User: The target is a Panacea domain-containing protein from Phyllobacteriaceae, possibly just one domain of it. What site does my minibinder face?

Target: MQIKAFSPILSDMSSAKINFSRDKLRAAVLHVIGQCKPDRLGAVKLHKVLYYSDMLTFLDTGQPVTGAEYRKRPFGPTCDAVLSVLDELARTGDVSIERVDYHGFLKKQFKLNGSPDTNQLSADEKTTLNEMVDFVCNNNSAKTISDFSHDMVWEMVEFGDIIPYHNAIHLIPNIASPDAVAWGEAEAEKIAGHRSKSQNSPLAGIDSGAFRSRLVELSRRRSV

Starting binder: SRSKFIKNSQDPMDLAILKFLTRRLRDGHPMSDRAAEAAEGIIVHFVMQAPDDPELSERAAEALDILLNGNDEDAPDKLTAALERFIDVLES

Predicted structure:
């Protein structure tokens, strides 16, 4: 794999078949519950951990961890199969589900009973889930987590609709704000000296390659 | 404590994505072309938000140089180290 060039990988990923695995989803649910303190994990955060793990793994590899189908719901991305898995795990006694009062609403808490069967997950998939538990559950700004859920990926989809995996690319800033672009262009011009020419910058379609090259050049001049 | 480089609502997620990609690279998973584009976009974004910080700019240029030009046997190890140094500055 190349590490420095644009690739048509996105068009390949958009045509790739996404396979759902309920066995991997069950293992992922158990793993997440076991990695997070019960008072820091509820149904909303569980779904967000799974959603980000699946979306980021798809972005990097072209295949998600579980292949679960996420829909846009008022409190975040939601997967009906997760709800079904939780009911199954409660029936088998692998997970205890407690409802606690939270500001006049019932909130679910999950407790793992015994050692979870997570053999369906690779070591890398478990590490990815752990990173997303840390981000969602331990990196604690409710406003920050809510703002992520309402980014461009979220805004492109209507409520009740499936959130497509190929929208994962929109988690990444491809185009900086016009003000940020103008600032970066101005700073690059100051460091590059008199060779830069003033020009109107279009608000869209900024050439990140040219800007990147200017940053590399400027760093060489400064690091002597 | 809060980094001076975390300014916008998306910045914590952008940092999390970069850390995820860097950890996978450190674990021996070659960075896909899409992942390299993601890393580039995130690095450029943070630099453009703090363009007058010389250490952030230098760490960014080191990582971007390897992303753009790295093709030797040790490029993955060099890129891992460069990305880790860039992340360390972001979290300082």
């Amino acid at each position: 794999m190349q590490i420095k060039a644009f690739s048509p990988i996105l068009s390949d990923m958009s045509s790739a078949k996404i396979n759902f695995s309920r066995d991997k989803l069950r293992a992922a649910v158990l793993h997440v519950i076991g990695q997070c303190k019960p008072d820091r994990l509820g149904a909303v955060k569980l779904h967000k951990v799974l959603y980000y793990s699946d979306m980021l793994t798809f972005l990097d590899t072209g295949q998600p961890v579980t292949g679960a189908e996420y829909r846009k719901r008022p409190f975040g991305p939601t997967c009906d199969a997760v709800l079904s898995v939780l009911d199954e795990l409660a029936r088998t006694g692998d997970v205890s589900i407690e409802r606690v009062d939270y500001h006049g609403f019932l909130k679910k808490q999950f407790k793992l009973n015994g050692s979870p069967d997570t053999n369906q997950l690779s070591a890398d998939e478990k590490t990815t889930l752990n990173e997303m538990v840390d981000f969602v559950c331990n990196n604690n700004s409710a406003k920050t987590i809510s703002d992520f859920s309402h980014d461009m990926v979220w805004e492109m989809v209507e409520f009740g609709d499936i959130i497509p995996y190929h929208n994962a690319i929109h988690l990444i800033p491809n185009i900086a704000s016009p003000d940020a672009v103008a600032w970066g262009e101005a700073e690059a011009e100051k460091i590059a000296g008199h060779r830069s020419k003033s020009q109107n910058s279009p608000l869209a379609g900024i050439d990140s390659g040219a800007f990147r090259s200017r940053l590399v050049e400027l760093s060489r001049r400064r690091s002597v | 404590s809060r980094s001076k480089f975390i300014k916008n609502s998306q910045d914590p997620m952008d940092l999390a994505i970069l850390k995820f990609l860097t950890r996978r690279l450190r674990d021996g998973h070659p960075m896909s072309d899409r992942a390299a584009e993601a890393a580039e976009g995130i690095i450029v974004h943070f630099v453009m938000q703090a363009p007058d910080d010389p250490e952030l700019s230098e760490r960014a240029a080191e990582a971007l140089d390897i992303l753009l030009n790295g093709n030797d046997e040790d490029a993955p190890d060099k890129l891992t180290a460069a990305l880790e140094r860039f992340i360390d500055v972001l979290e300082s």

Reply: The site is largely helical. The binder's first helix lies along target Leu56, Phe135 and Phe148 and the acidic Asp60, Asp124 and Glu131, while its second helix meets a target loop at Ile172 and Pro173. All structures and outcomes here are computed, not measured. Each step is compared with the baseline, the best design so far.

User: Does Glu40→Asp with Leu68→Val outperform the starting binder?

Reply: No, predicted performance is on par, so neither change is kept. Neither original residue has a steady target contact. Asp40, in the second helix, gains a salt bridge to target Arg212, and Val68, in the third, grazes target Val216. The binder also shifts and loses contacts with target Leu56, Thr144 and Asp147, which may cancel the gain.

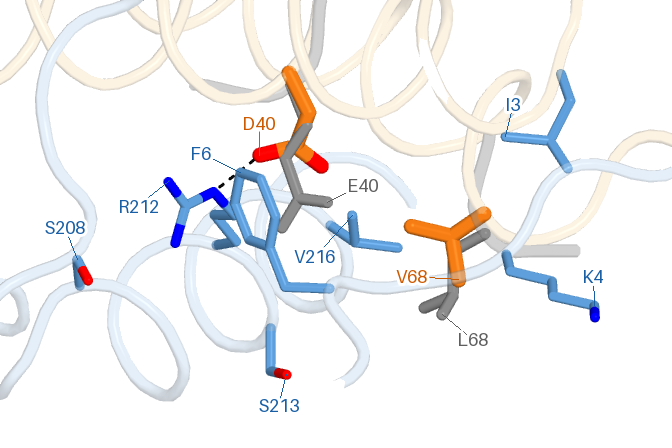
Glu40→Asp and Leu68→Val near target Arg212 and Val216, with old side chains gray, new ones orange and target residues blue. The close-ups each come from a single predicted structure, whose polar contacts are dashed; some don't hold up in repeat predictions, and the text doesn't count them.

User: Does Leu64→Ile make the association less stable?

Reply: No, predicted stability is about the same, and the baseline stays. The pose moves, but neither of these similar hydrophobic side chains, in the third helix, makes steady contact with the target.

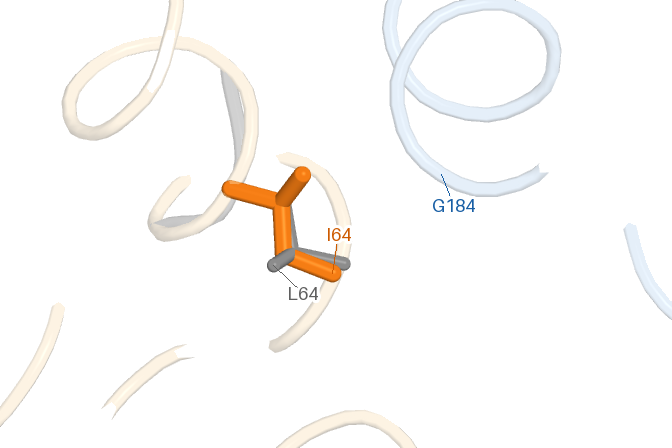
Leu64→Ile near target Gly184, with the old binder laid onto the new pose.

User: Is Phe20→Leu likely to harm binding?

Reply: Yes, it is predicted to be very harmful. Phe20, in the first helix, rests against target Leu56 and Thr128, and with leucine the binder cannot be placed reliably. Leucine is still hydrophobic, so the ring's size or flat shape probably matters.

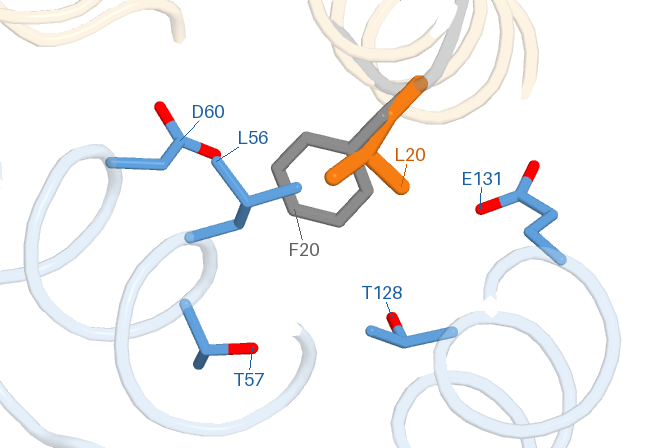
Phe20→Leu laid onto the earlier pose, beside target Leu56 and Thr128.

User: Would Pro12→Ala with Ser32→Thr beat the baseline?

Reply: No, it is predicted to underperform. Pro12, in the first helix, sits against target Thr144 and Phe148, whereas alanine only brushes target Phe135 and Asn140. In the binder's loop, Ser32 hydrogen-bonds to the backbone of target Asp60, which threonine hardly reaches. Either loss could matter, despite new packing between binder Ser9 and target Phe148.

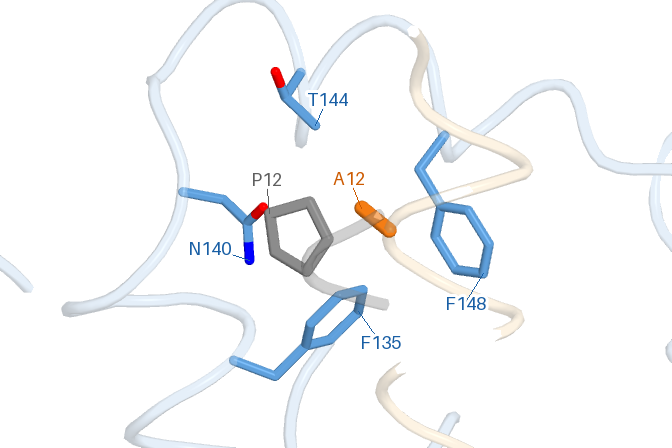
Pro12→Ala with target Phe135, Asn140, Thr144 and Phe148.

User: Do Leu21→Asn and His45→Tyr destabilize the complex?

Reply: Yes, the modelled association becomes far less stable. Leu21, in the first helix, lies against target Asp60, and the polar asparagine keeps little of that contact. In the second helix, tyrosine meets target Pro173 just as histidine does. The lost leucine is a plausible cause, but the pose moves and the changes are not tested separately.

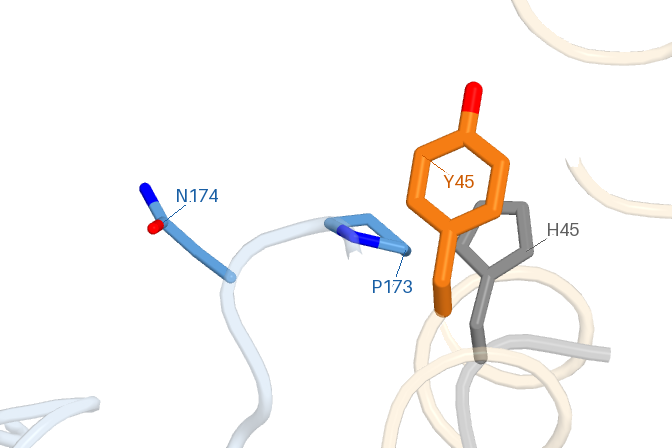
His45→Tyr beside target Pro173 and Asn174.

User: Is Leu67→Met likely to be harmful?

Reply: No, it is predicted to be neutral and is not kept. Although the binder shifts, both side chains only skim target Ile3 from the third helix.

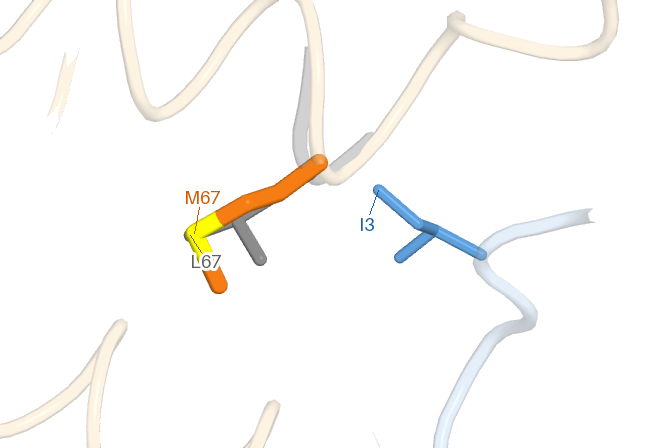
Leu67→Met near target Ile3, with the old binder laid onto the new pose.

User: Does the Phe20→Thr variant outperform the baseline?

Reply: No, it is predicted to do far worse. As with leucine, no dependable pose emerges. Threonine is small and polar, and presumably cannot cover target Leu56 and Thr128 as the ring does.

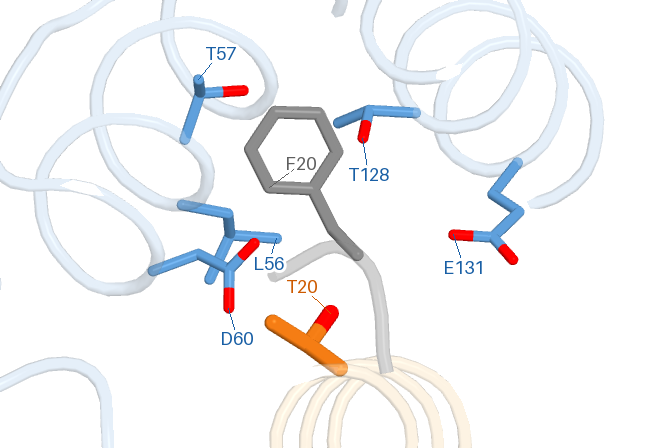
Phe20→Thr with target Leu56, Thr57 and Thr128.

User: Do Ala36→Gly and Ile42→Val make the association less stable?

Reply: No, computed stability is about the same, so the baseline stands. Both sit in the second helix, where position 36 has no steady target contact either way. Ile42 leans on target Pro173, while the shorter valine only grazes it and Ile172. As the pose shifts, binder Gln10 gains packing and a backbone hydrogen bond at target Phe148, and binder Pro12 leaves target Thr144, perhaps an even trade.

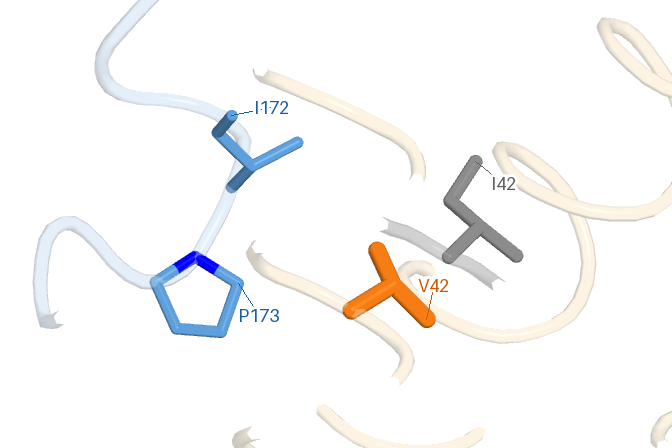
Ile42→Val beside target Ile172 and Pro173.

User: Is Arg23→Leu likely to hurt binding?

Reply: Yes, the predicted harm is large. From the first helix, Arg23 forms salt bridges with target Asp124 and Glu131, hydrogen-bonds to Thr128 and lies against Thr127. Leucine offers neither charge nor side-chain hydrogen bonds, which probably explains why the variant has no reliable pose.

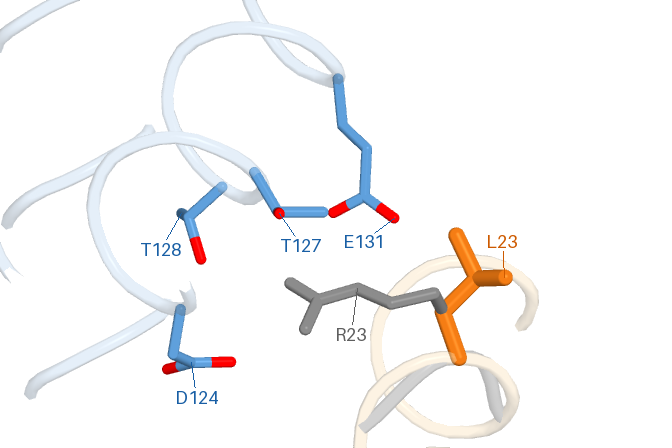
Arg23→Leu laid onto the earlier pose, among target Asp124, Thr127, Thr128 and Glu131.

User: Would Met31→Val do better than the baseline?

Reply: No, it is predicted to do worse. This loop position trades a faint contact with target Ile3 for faint ones with Leu215, Val216 and Ser219. The binder moves, and its His29 gains a hydrogen bond to target Asp124. These contacts do not explain the decline.

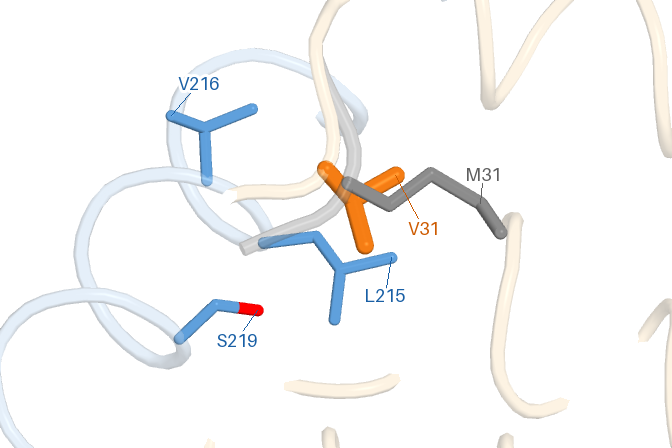
Met31→Val near target Leu215, Val216 and Ser219, with the old binder laid onto the new pose.

User: Does Pro30→Val with Ala61→Asp weaken the association?

Reply: Yes, it is predicted to become less stable. Loop position 30 has no steady target contact before or after, while Asp61, in the third helix, newly meets target Leu203. In the shifted pose, binder Ser9 and Pro12 lose target Asp147 and Thr144 respectively, which may outweigh that gain.

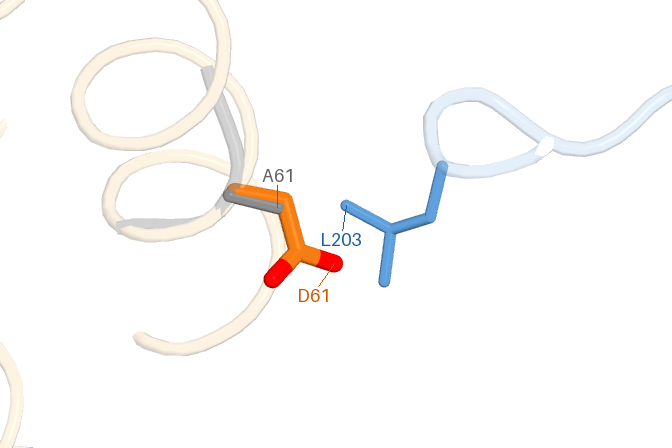
Ala61→Asp near target Leu203, with the old binder laid onto the new pose.

User: Is Arg24→His with Leu68→Arg likely to be harmful?

Reply: Yes, very harmful by prediction, with no trustworthy pose. Arg24, in the first helix, forms salt bridges to target Asp60 and Asp124, which a shorter, mostly neutral histidine is unlikely to keep. Leu68 has no steady target contact, but a charge there could disturb the binder's fold, so the blame cannot be assigned.

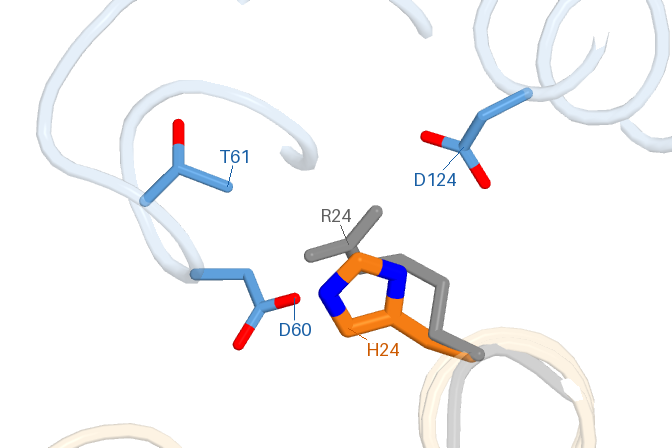
Arg24→His laid onto the earlier pose, beside target Asp60, Thr61 and Asp124.

User: Does Ala38→Gly with Glu40→Asp outperform the baseline?

Reply: No, it underperforms in the prediction. Ala38, in the second helix, nestles against target Ile172, which glycine scarcely reaches. Asp40 again forms a salt bridge with target Arg212. Losing the methyl group, or loosening the helix, may be the cost, though glycine is not tested alone.

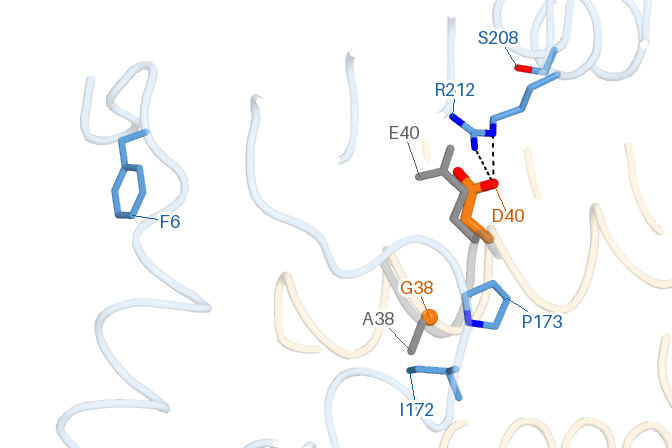
Ala38→Gly and Glu40→Asp with target Ile172, Pro173 and Arg212.

User: Does Glu37→Tyr make the association less stable?

Reply: No, it is predicted to become more stable, and this is the new baseline. Glu37, in the second helix, lies against target Phe6. With the pose adjusted, tyrosine reaches target Ile9, Ile169, Ile172 and Arg222. An aromatic ring probably suits this mostly hydrophobic patch better than a carboxylate, which prefers water.

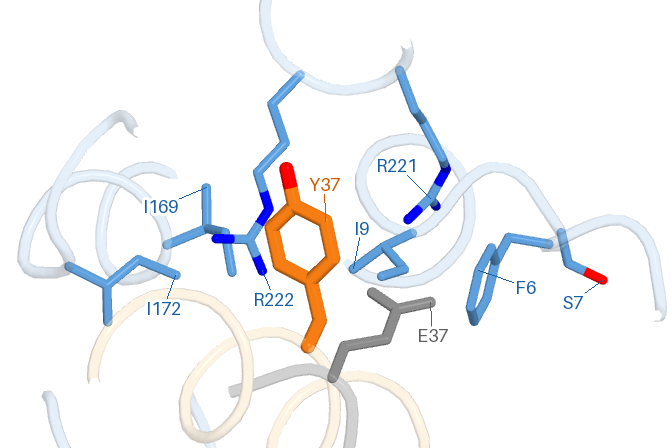
Glu37→Tyr among target Phe6, Ile9, Ile169, Ile172 and Arg222.

User: With Tyr37 in place, is Ser9→Gly likely to do harm?

Reply: No, it is expected to be neutral, and serine stays. From the loop before the first helix, both residues only brush target Asp147 and Phe148, with glycine also grazing Thr144. Binder Ile42 loses its packing against target Pro173 at no evident cost.

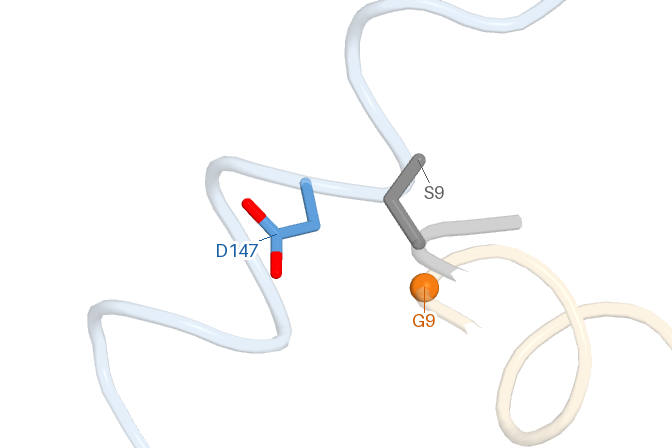
Ser9→Gly beside target Asp147.

User: Does Ala38→Leu improve on the baseline?

Reply: No, predicted performance is far worse. Leucine keeps alanine's contact with target Ile172 and adds Leu59, but the binder shifts. Its Met13 loses target Leu56, and its Tyr37 gives up target Ile169 while gaining packing and a hydrogen bond with target Arg214. The added bulk may push the binder out of a better fit.

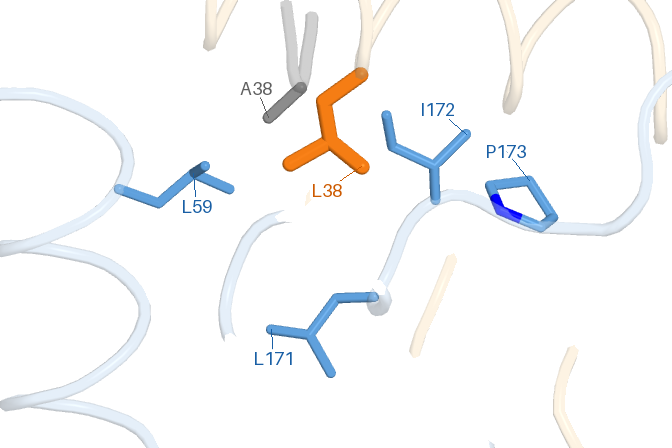
Ala38→Leu among target Leu59, Leu171, Ile172 and Pro173.

User: Do Asp33→Pro and Gly41→Asn destabilize the complex?

Reply: No, the computed association becomes more stable, and both join the baseline. Position 33 only skims target Ile9 before and after. Gly41 lightly touches target Pro173, Ile175 and Arg222, while asparagine, in a shifted pose, trades Arg222 for equally light contacts with Ile172, Ala176 and Arg212. Proline may steady the start of the second helix, and asparagine may fit the target loop better, but neither can be credited alone.

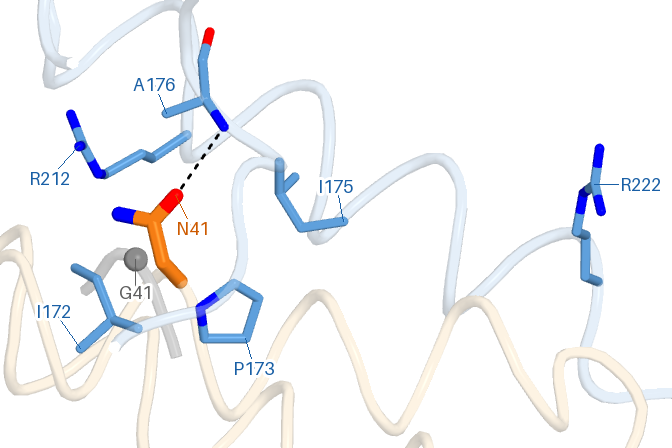
Gly41→Asn with target Ile172, Pro173, Ile175, Ala176 and Arg212.

User: Is Ala16→Pro with Leu64→Val likely to harm binding?

Reply: Yes, it is predicted to be harmful, so neither is kept. Proline rests on target Phe135 as alanine does, valine loses leucine's slight contact with target Val216, and binder Asn41 gains packing against target Ile175. The contacts explain little, although proline lacks a backbone amide hydrogen and could strain the first helix.

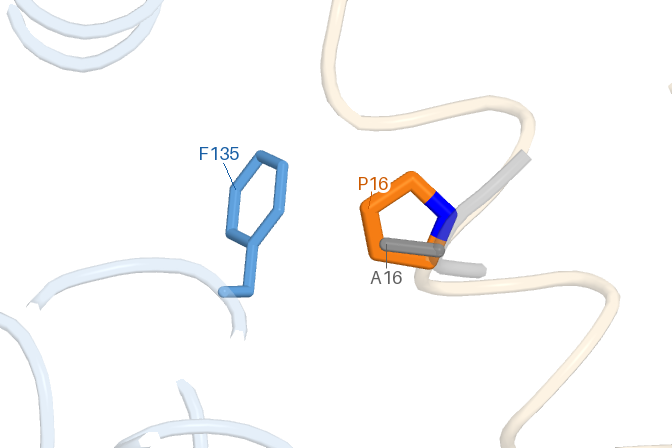
Ala16→Pro beside target Phe135.

User: Which design comes out best, and what does this target want?

Reply: The best carries Asp33→Pro, Glu37→Tyr and Gly41→Asn. It is predicted to bind far better than the start, with a confidently modelled interface.

Final binder: SRSKFIKNSQDPMDLAILKFLTRRLRDGHPMSPRAAYAAENIIVHFVMQAPDDPELSERAAEALDILLNGNDEDAPDKLTAALERFIDVLES

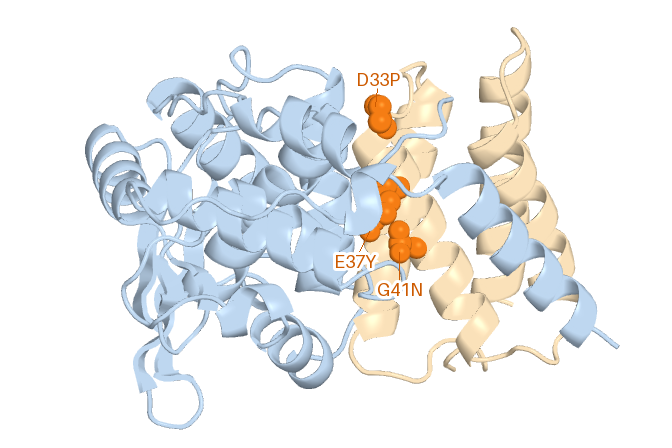
The whole final complex, with the target pale blue, the binder pale orange and side chains that differ from the start as orange spheres.

In the binder's first helix, the predictions favor a large aromatic side chain at 20, against target Leu56 and Thr128, and arginine at 23, facing target Asp124 and Glu131. They also support keeping binder Leu21 and Arg24 beside target Asp60, though that evidence comes from paired changes. Binder Met13 and Ile17 add hydrophobic packing but are untested.

In the second helix, they favor tyrosine at 37, which finally lies against target Phe6, Ile169 and Ile172, a small alanine at 38, and Pro33 together with Asn41. Conservative swaps in the third helix offer little. The predictions argue against shrinking Phe20, removing the positive charges that face the target's acids, adding bulk at 38 and, more tentatively, putting proline at 16 within the first helix.